An arginine, long and positively charged, sits on a helix of the target, a protein annotated as a nitrate reductase from unclassified Deltaproteobacteria (the sequence may be just one domain). Past it, the helix runs out in small glycine and alanine residues, and a nearby stretch of loop and helix offers a mix of hydrophobic and acidic side chains.

The target sequence is: MQDSSTYFKIVSLLLQYPDDAYIRVLPELVSAVGHLHPGRERTAIEAFLTEVKNRKAIQLQERYTAAFDLNPSTTLNMTYHKWGDGEKRAAALTRLQRIYMGAGYERETGELPDYLPLMLEFMASVPEAQQFETIRQCLKGLETVVDRLRQIAPPYAELLNPLVDIFRDRTAAGIE

The binder is a nanobody of 112 residues, and it starts as: EVQLVESGGGLVQAGGSLRLSCVASGITVSDNFLAWYRQPPGNERDWVATIFRSYIKYADSVKGRFTVSRDNAKNTLYLQMNSLEPEDTATYYCWDADSEIWGQGTLVTVSS

Computed backbone of the complex, before any changes:
Amino acid sequence: MQDSSTYFKIVSLLLQYPDDAYIRVLPELVSAVGHLHPGRERTAIEAFLTEVKNRKAIQLQERYTAAFDLNPSTTLNMTYHKWGDGEKRAAALTRLQRIYMGAGYERETGELPDYLPLMLEFMASVPEAQQFETIRQCLKGLETVVDRLRQIAPPYAELLNPLVDIFRDRTAAGIE
Amino acid sequence: EVQLVESGGGLVQAGGSLRLSCVASGITVSDNFLAWYRQPPGNERDWVATIFRSYIKYADSVKGRFTVSRDNAKNTLYLQMNSLEPEDTATYYCWDADSEIWGQGTLVTVSS
């Protein structure tokens, strides 16, 4: 769907480290939000953009580092939350890489294949990719990460909360 | 248990056509991310084509000549290969992304 692709792309960009390039792209993101249907996704992005505008770059960078670089329990490397480190995680990373290659998706970053902004960009580029079993399995831990983020970086938790509904395991979670 | 079995390979003249089949069990071809790969003699496996629901993608080297399709009733993935060239000579494999299972492969030889 058009809205899902735009939504994933915007969230992918907002989850990156807030360097100079990040700041320069914000006006384009504000414009792109207007292409989203009214709803939880659009509201969450608008709230996050408002919060970003009210902060200096160094404040945004410190928050990113505290949330994602210094705290393994909220890392954006999503296979870690499900498989930990070791052989099972290494196998999941290889599988993701093959999926990207098989979809003709070329990564231009040094990040691992399970880096959430990268997974979101992939899902924005490849229709229905959010339905890949491997993608859904990697993101089953997202609700736990969001719950933890509510404690240490509430703006990121609120940004990511609509994704939890998309990737929630309906059978395991009992959410109906 | 996921199992993929390729068939339909053989010897064909340049310019000819061939259809490969990949019969799947343990997965559903309509739902899974499936791909064709090929391994030319003495070389690494190269990606050929991917199908996932409505998403289809081809390697540049086969675009316009090869068509991937499915028959859901037979749980079978197909690769229709037209305008074959000697460079298409390879063992062709189907692959399921979620299980990482490969078929045993089927040899295609394209003669001048």

Residues are numbered sequentially along each chain, without an antibody numbering scheme. Every structure and every change in binding described here is a computer prediction, and none has been measured. Each trial applies replacements, chosen by a script, to the incumbent, meaning the best design so far. The first incumbent is the starting nanobody, which the model cannot place on the target with confidence.

Trial 1 is E100K, in the binder's CDR3, the third of its binding loops. The original glutamate has no dependable contacts. The replacement is expected to reduce affinity. The variant's position is just as uncertain, so a preference for negative charge here is only a guess.

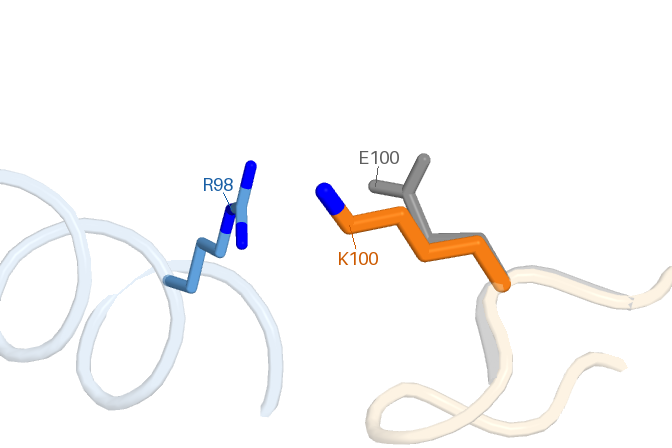
E100K near target R98, with the old binder laid onto the new pose, the old side chain in gray, the new one in orange and target residues in blue. In every panel, a dashed line is a polar contact in that particular model; some don't hold up in repeat predictions, and the text doesn't count them.

Trial 2 makes F33V in CDR1, where the phenylalanine has no established partner. Predicted binding is weaker. Valine keeps the position hydrophobic but gives up a broad aromatic face, which may matter, though the variant offers no reliable complex in which to check.

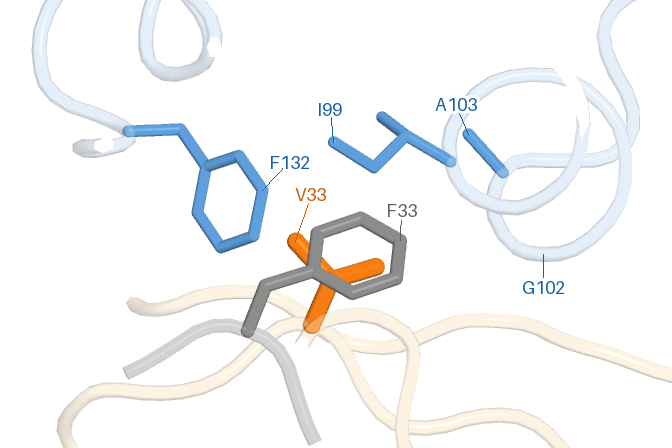
F33V with target I99, G102, A103 and F132.

Trial 3 combines F33V with A97D in CDR3, and neither original residue can be assigned a contact. The pair is predicted to destabilize the complex. The binder's placement remains unsettled, and since F33V alone is already unfavorable, this says little about the aspartate.

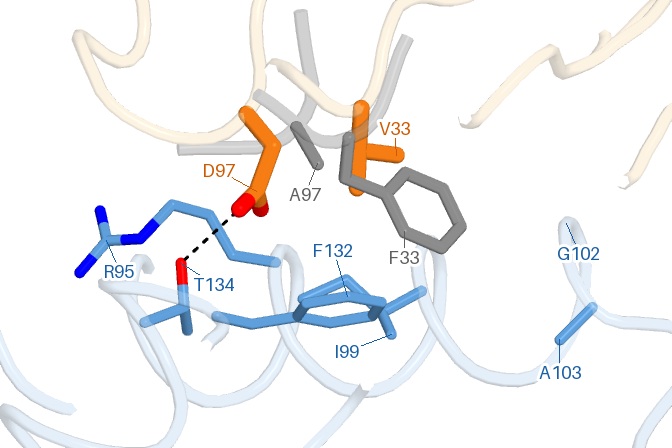
A97D and F33V with target R95, I99, G102, A103, F132 and T134.

Trial 4 moves to CDR2 with R53M, at an arginine whose partners are unknown. This is predicted to weaken binding. Methionine keeps much of arginine's length without its charge, so the charge may be useful, but there is no trustworthy geometry to support that reading.

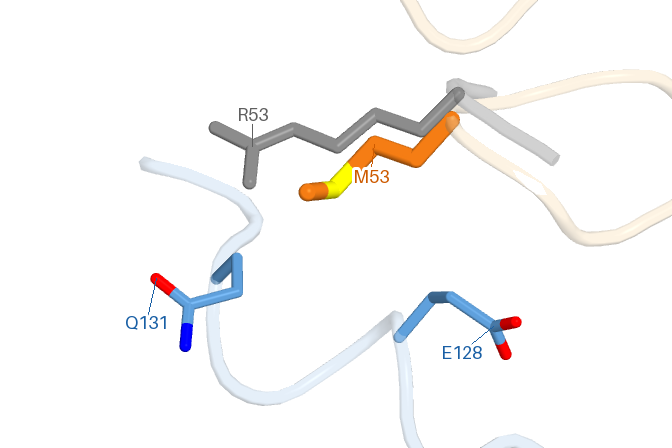
R53M with target E128 and Q131.

Trial 5 brings two CDR2 replacements, Y55Q and K57S, at residues with no defined contacts. Together they are expected to reduce affinity. An aromatic ring and a long, positive side chain both give way to smaller polar groups, and with the binder still unplaced, either loss could be responsible.

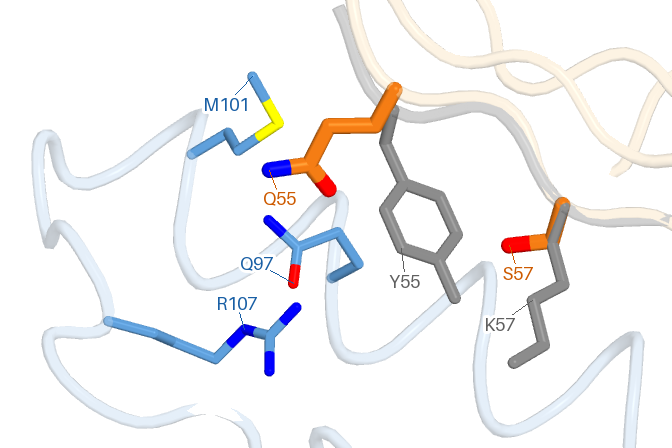
Y55Q and K57S near target Q97, M101 and R107, with the old binder laid onto the new pose.

Trial 6 pairs K57W in CDR2 with D98E in CDR3, again with no known contacts to start from. Predicted binding is weaker than the incumbent's. One replacement adds a bulky ring system and the other lengthens an acid by one carbon. No dependable structure emerges to tell their effects apart.

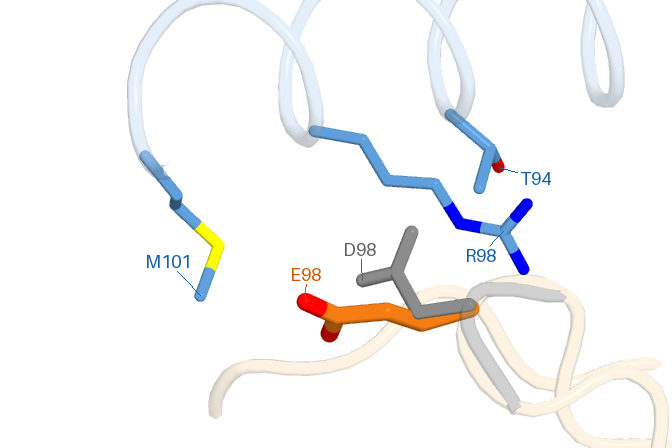
The D98E replacement near target T94, R98 and M101, with the old binder laid onto the new pose.

In trial 7, F52I and Y55E change two CDR2 aromatics whose neighbors on the target are undetermined. The combination is predicted to weaken binding. Losing two rings and gaining a negative charge alters the loop considerably, but the fit stays too uncertain to reveal which part matters.

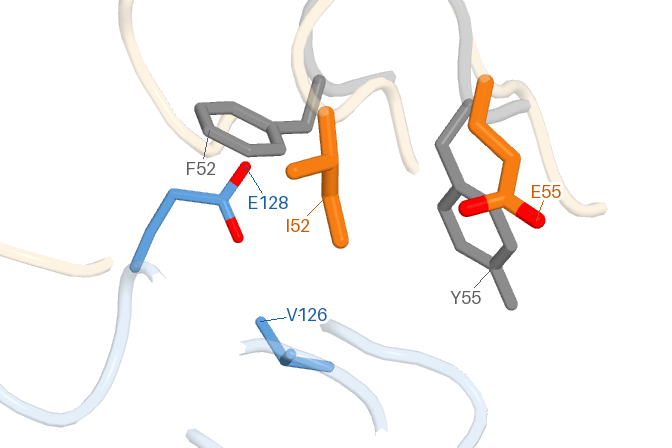
F52I and Y55E near target V126 and E128, with the old binder laid onto the new pose.

Trial 8 changes the binder's lysine alone, with K57V, and its contacts are still unresolved. The replacement is predicted to destabilize the complex. No firm pose results, but this time the effect belongs to one position. A short, branched hydrocarbon may lack the reach or the polar tip that lysine supplies.

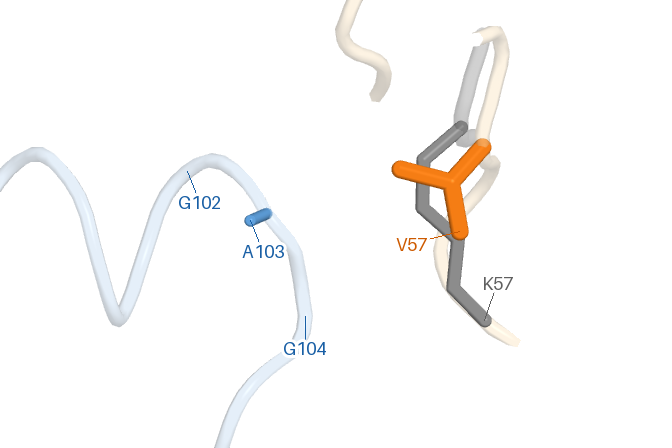
K57V with target G102, A103 and G104.

Trial 9 is T50I with S54L, at two small CDR2 residues with no identifiable partners. The variant is expected to have reduced affinity. Both replacements swap a hydroxyl-bearing side chain for a larger, greasy one. Crowding or lost hydrogen bonds are possible causes, though the model settles on no arrangement that would show either.

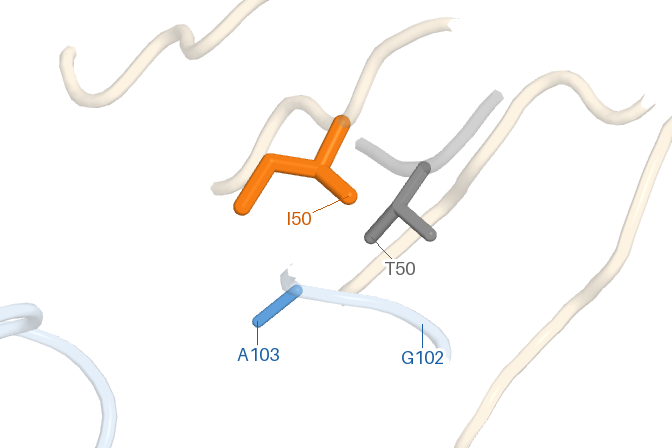
The T50I replacement with target G102 and A103.

Trial 10 reverses a charge in CDR2 with R53E, the arginine still having no assigned contact. Predicted binding is weaker, and the placement remains doubtful. Together with R53M, the result suggests that this position favors a positive side chain over a neutral or negative one.

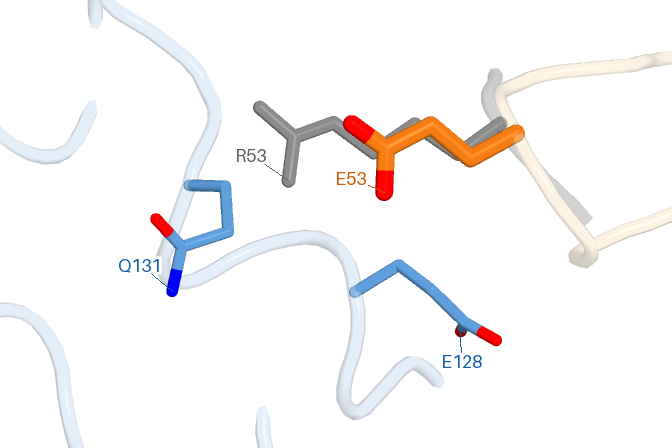
R53E with target E128 and Q131.

Trial 11 joins T50W in CDR2 to E100N in CDR3, two positions without reliable contacts. Predicted binding is essentially unchanged, and the incumbent stays. The variant cannot be positioned with confidence either. Both replacements might be harmless, or one might offset the other, so this is thin evidence that a tryptophan fits.

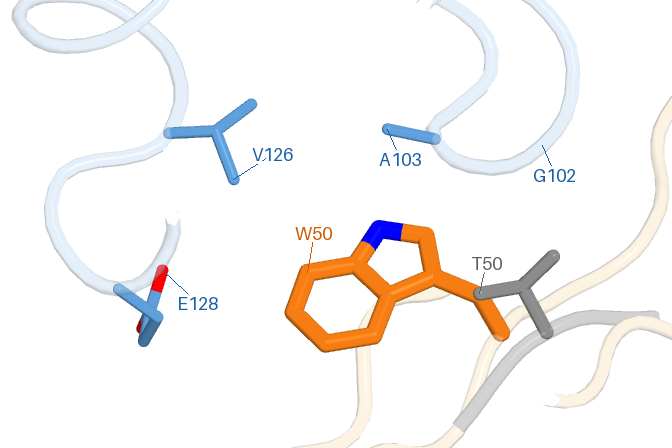
The T50W replacement with target G102, A103, V126 and E128.

Trial 12 makes F52L in CDR2, where the ring has no known partner. It is predicted to weaken binding. Leucine is also hydrophobic, so the size or flatness of phenylalanine may be what counts, although no credible pose is available to confirm it.

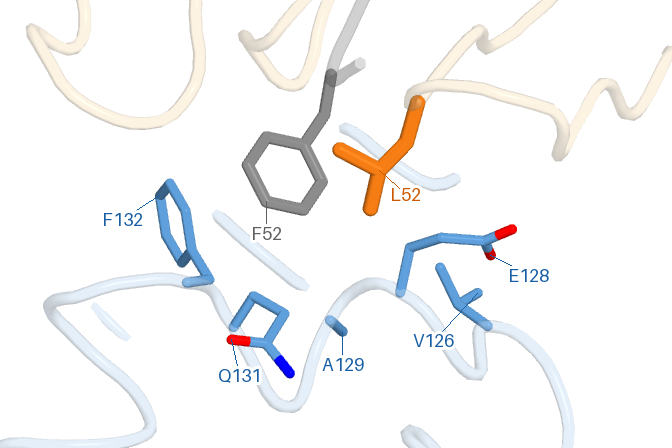
F52L with target V126, E128, A129, Q131 and F132.

Trial 13 makes two small replacements in CDR3, A97V and E100D, at residues with no dependable contacts. The pair is expected to enhance affinity greatly, and the variant becomes the incumbent.

Now there is a confident complex to read. The binder's V97 rests against target R98 and G102, and its backbone forms a hydrogen bond with R98. Binder D100 lies against the same arginine and makes a salt bridge, a pairing of opposite charges, with it. Valine plausibly adds a compact hydrophobic surface beside the helix, while the shorter acid may hold its charge in a better spot. The replacements arrive together, so neither can take the credit alone, and both are carried forward.

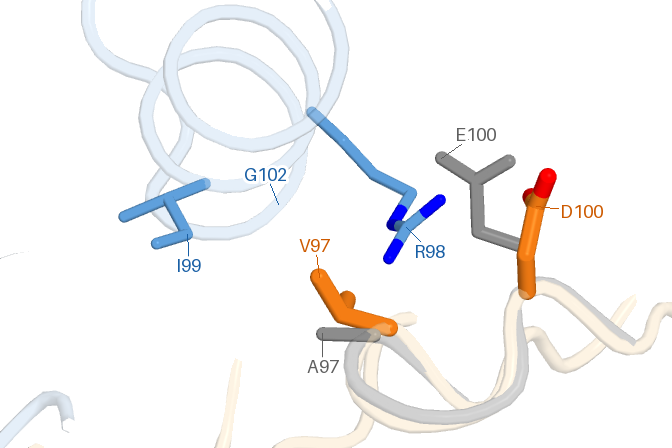
A97V and E100D with target R98, I99 and G102, with the old binder laid onto the new pose.

Trial 14 is V97N. The binder's valine touches target R98 and G102 and bonds to R98 through its backbone. Predicted binding is far weaker, and the model loses its confident placement even though D100 remains. Asparagine is close to valine in size and has the same backbone groups, so the likely problem is a polar amide where a hydrophobic, branched side chain sat against the helix.

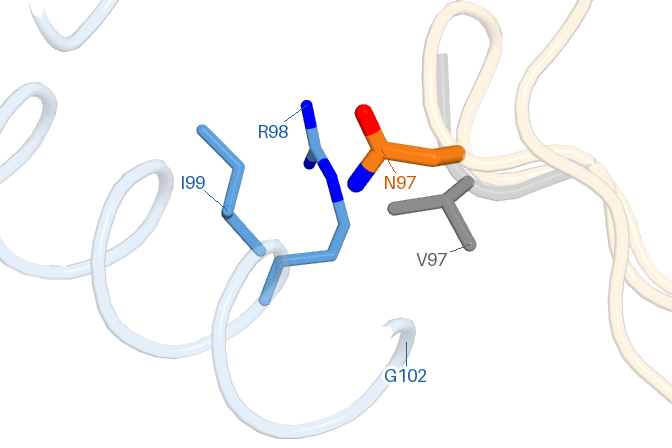
V97N with target R98, I99 and G102, with the variant laid onto the earlier design's pose.

Trial 15 combines S54G with V97L. In the incumbent, S54 hydrogen bonds to target E128, and V97 has its contacts with target R98 and G102. The pair is predicted to destabilize the complex severely, and the pose again becomes unreliable. Leucine may reach too far for the space that valine occupies. However, glycine removes a hydroxyl and makes CDR2 more flexible, so the loss cannot be assigned to either replacement.

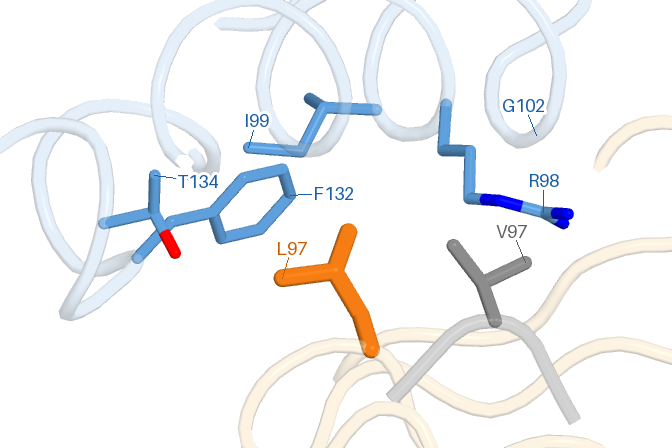
The V97L replacement with target R98, I99, G102, F132 and T134.

Trial 16 removes a single hydroxyl with Y55F. This CDR2 tyrosine hydrogen bonds to the backbone of target A103 and leans on V126, P127 and E128. Predicted binding is about the same, so the incumbent keeps its tyrosine. Phenylalanine still touches V126 and E128, but loses the hydrogen bond and the P127 contact. That bond apparently adds little, perhaps because water can serve both groups about as well as they serve each other.

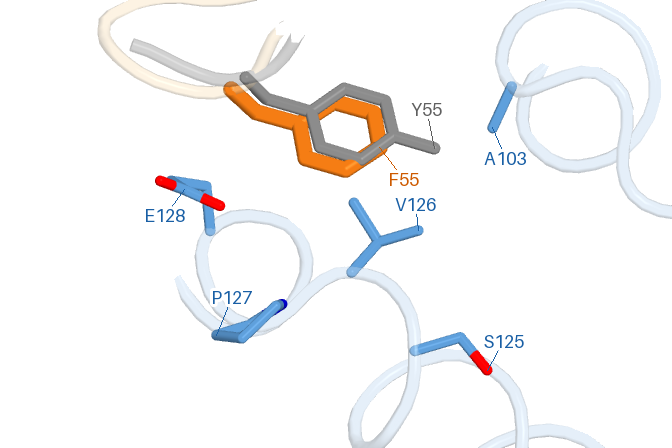
Y55F with target A103, S125, V126, P127 and E128.

Trial 17 is W95H, at the base of CDR3, where the tryptophan lies against target R98, M101 and G102. The replacement is predicted to strengthen binding by a wide margin, and it joins V97 and D100 in a new incumbent.

Histidine touches only R98, but the contacts around it shift. Binder framework residue Y37 moves its hydrogen bond from the backbone of target M101 to that of G102. Another framework residue, W47, now touches G102 and bonds to its backbone too. In CDR2, R53 loses a hydrogen bond to target Q131, and S54 loses its bond to E128. A reasonable inference is that the smaller ring lets the end of the target helix settle against the framework. A residue can touch less of the target and still allow a better overall fit.

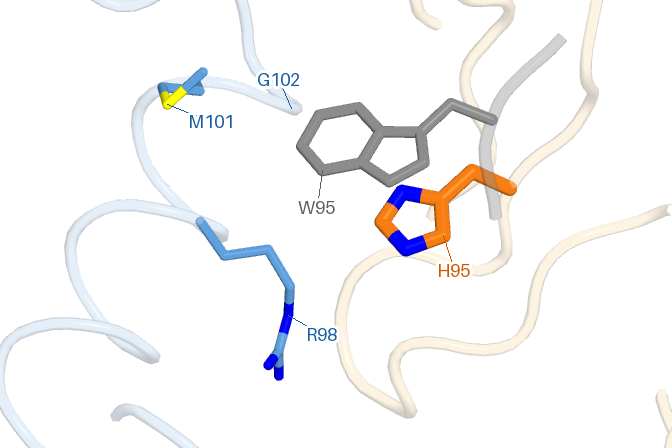
W95H with target R98, M101 and G102.

Trial 18 makes R53I in CDR2, where the incumbent's arginine forms a salt bridge with target E128. It is expected to reduce affinity sharply, and the incumbent stays.

Isoleucine touches E128 but cannot pair with its charge. Binder S54 regains its hydrogen bond to E128, while Y37 loses its bond to the G102 backbone, and T50 and K57 lose their contacts with target A103 and G104, respectively. The salt bridge therefore seems to help hold the wider interface in position. That would fit the weaker predictions for methionine and glutamate here, although those come from designs without a settled pose.

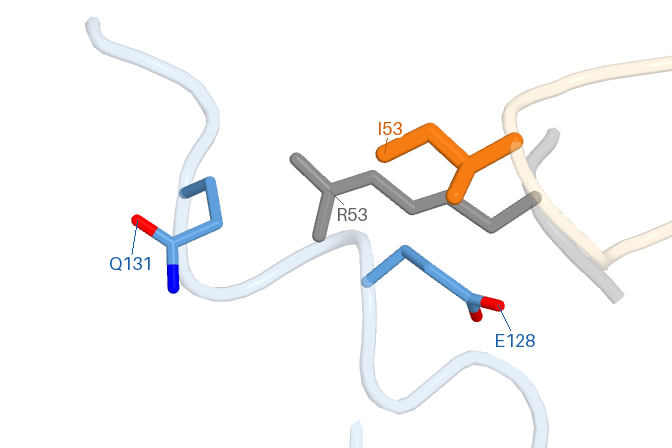
R53I with target E128 and Q131.

The best design overall is the one from trial 17, carrying W95H, A97V and E100D. Its predicted binding is far stronger than that of the starting nanobody, and its modelled interface is confident.

Its sequence is: EVQLVESGGGLVQAGGSLRLSCVASGITVSDNFLAWYRQPPGNERDWVATIFRSYIKYADSVKGRFTVSRDNAKNTLYLQMNSLEPEDTATYYCHDVDSDIWGQGTLVTVSS

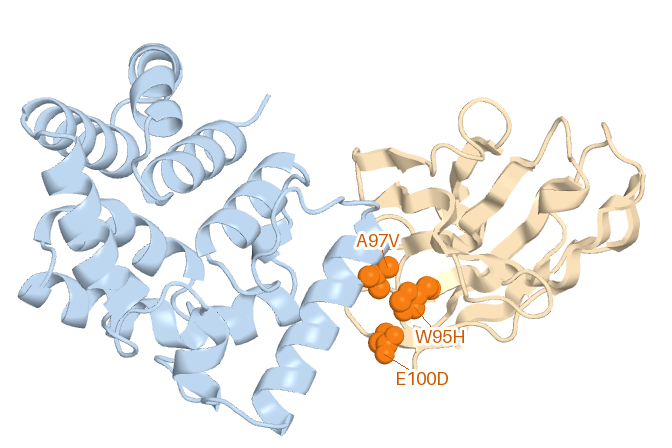
The whole final complex, with the target in pale blue, the binder in pale orange and side chains that differ from the start as orange spheres.

The predictions favor a binder that surrounds target R98 with CDR3. That means a short acid at position 100 for the salt bridge, a compact hydrophobic valine at 97, and histidine in preference to tryptophan at 95. Binder D98 adds a backbone hydrogen bond to the arginine, touches target I99, F132 and E133, and hydrogen bonds to E133 and T134, though it is never changed on its own.

At the end of the target helix, the modelled interface relies on close approach to exposed backbone. Binder Y37, W47 and T50 all hydrogen bond to G102, and K57 to G104. The predictions also favor aromatic rings at binder positions 33 and 52, where F33 covers target I99, G102, A103 and F132, and F52 meets E128 and F132. Position 55 accepts tyrosine or phenylalanine beside target V126, while position 53 does best with arginine opposite E128.

The clearest things to avoid, by these predictions, are a polar amide at binder position 97, a bulky tryptophan at 95 and loss of the positive charge at 53. With less certainty, because the evidence comes from unplaced designs, they also argue against smaller aliphatic side chains at 33 and 52, valine at 57 and lysine at 100.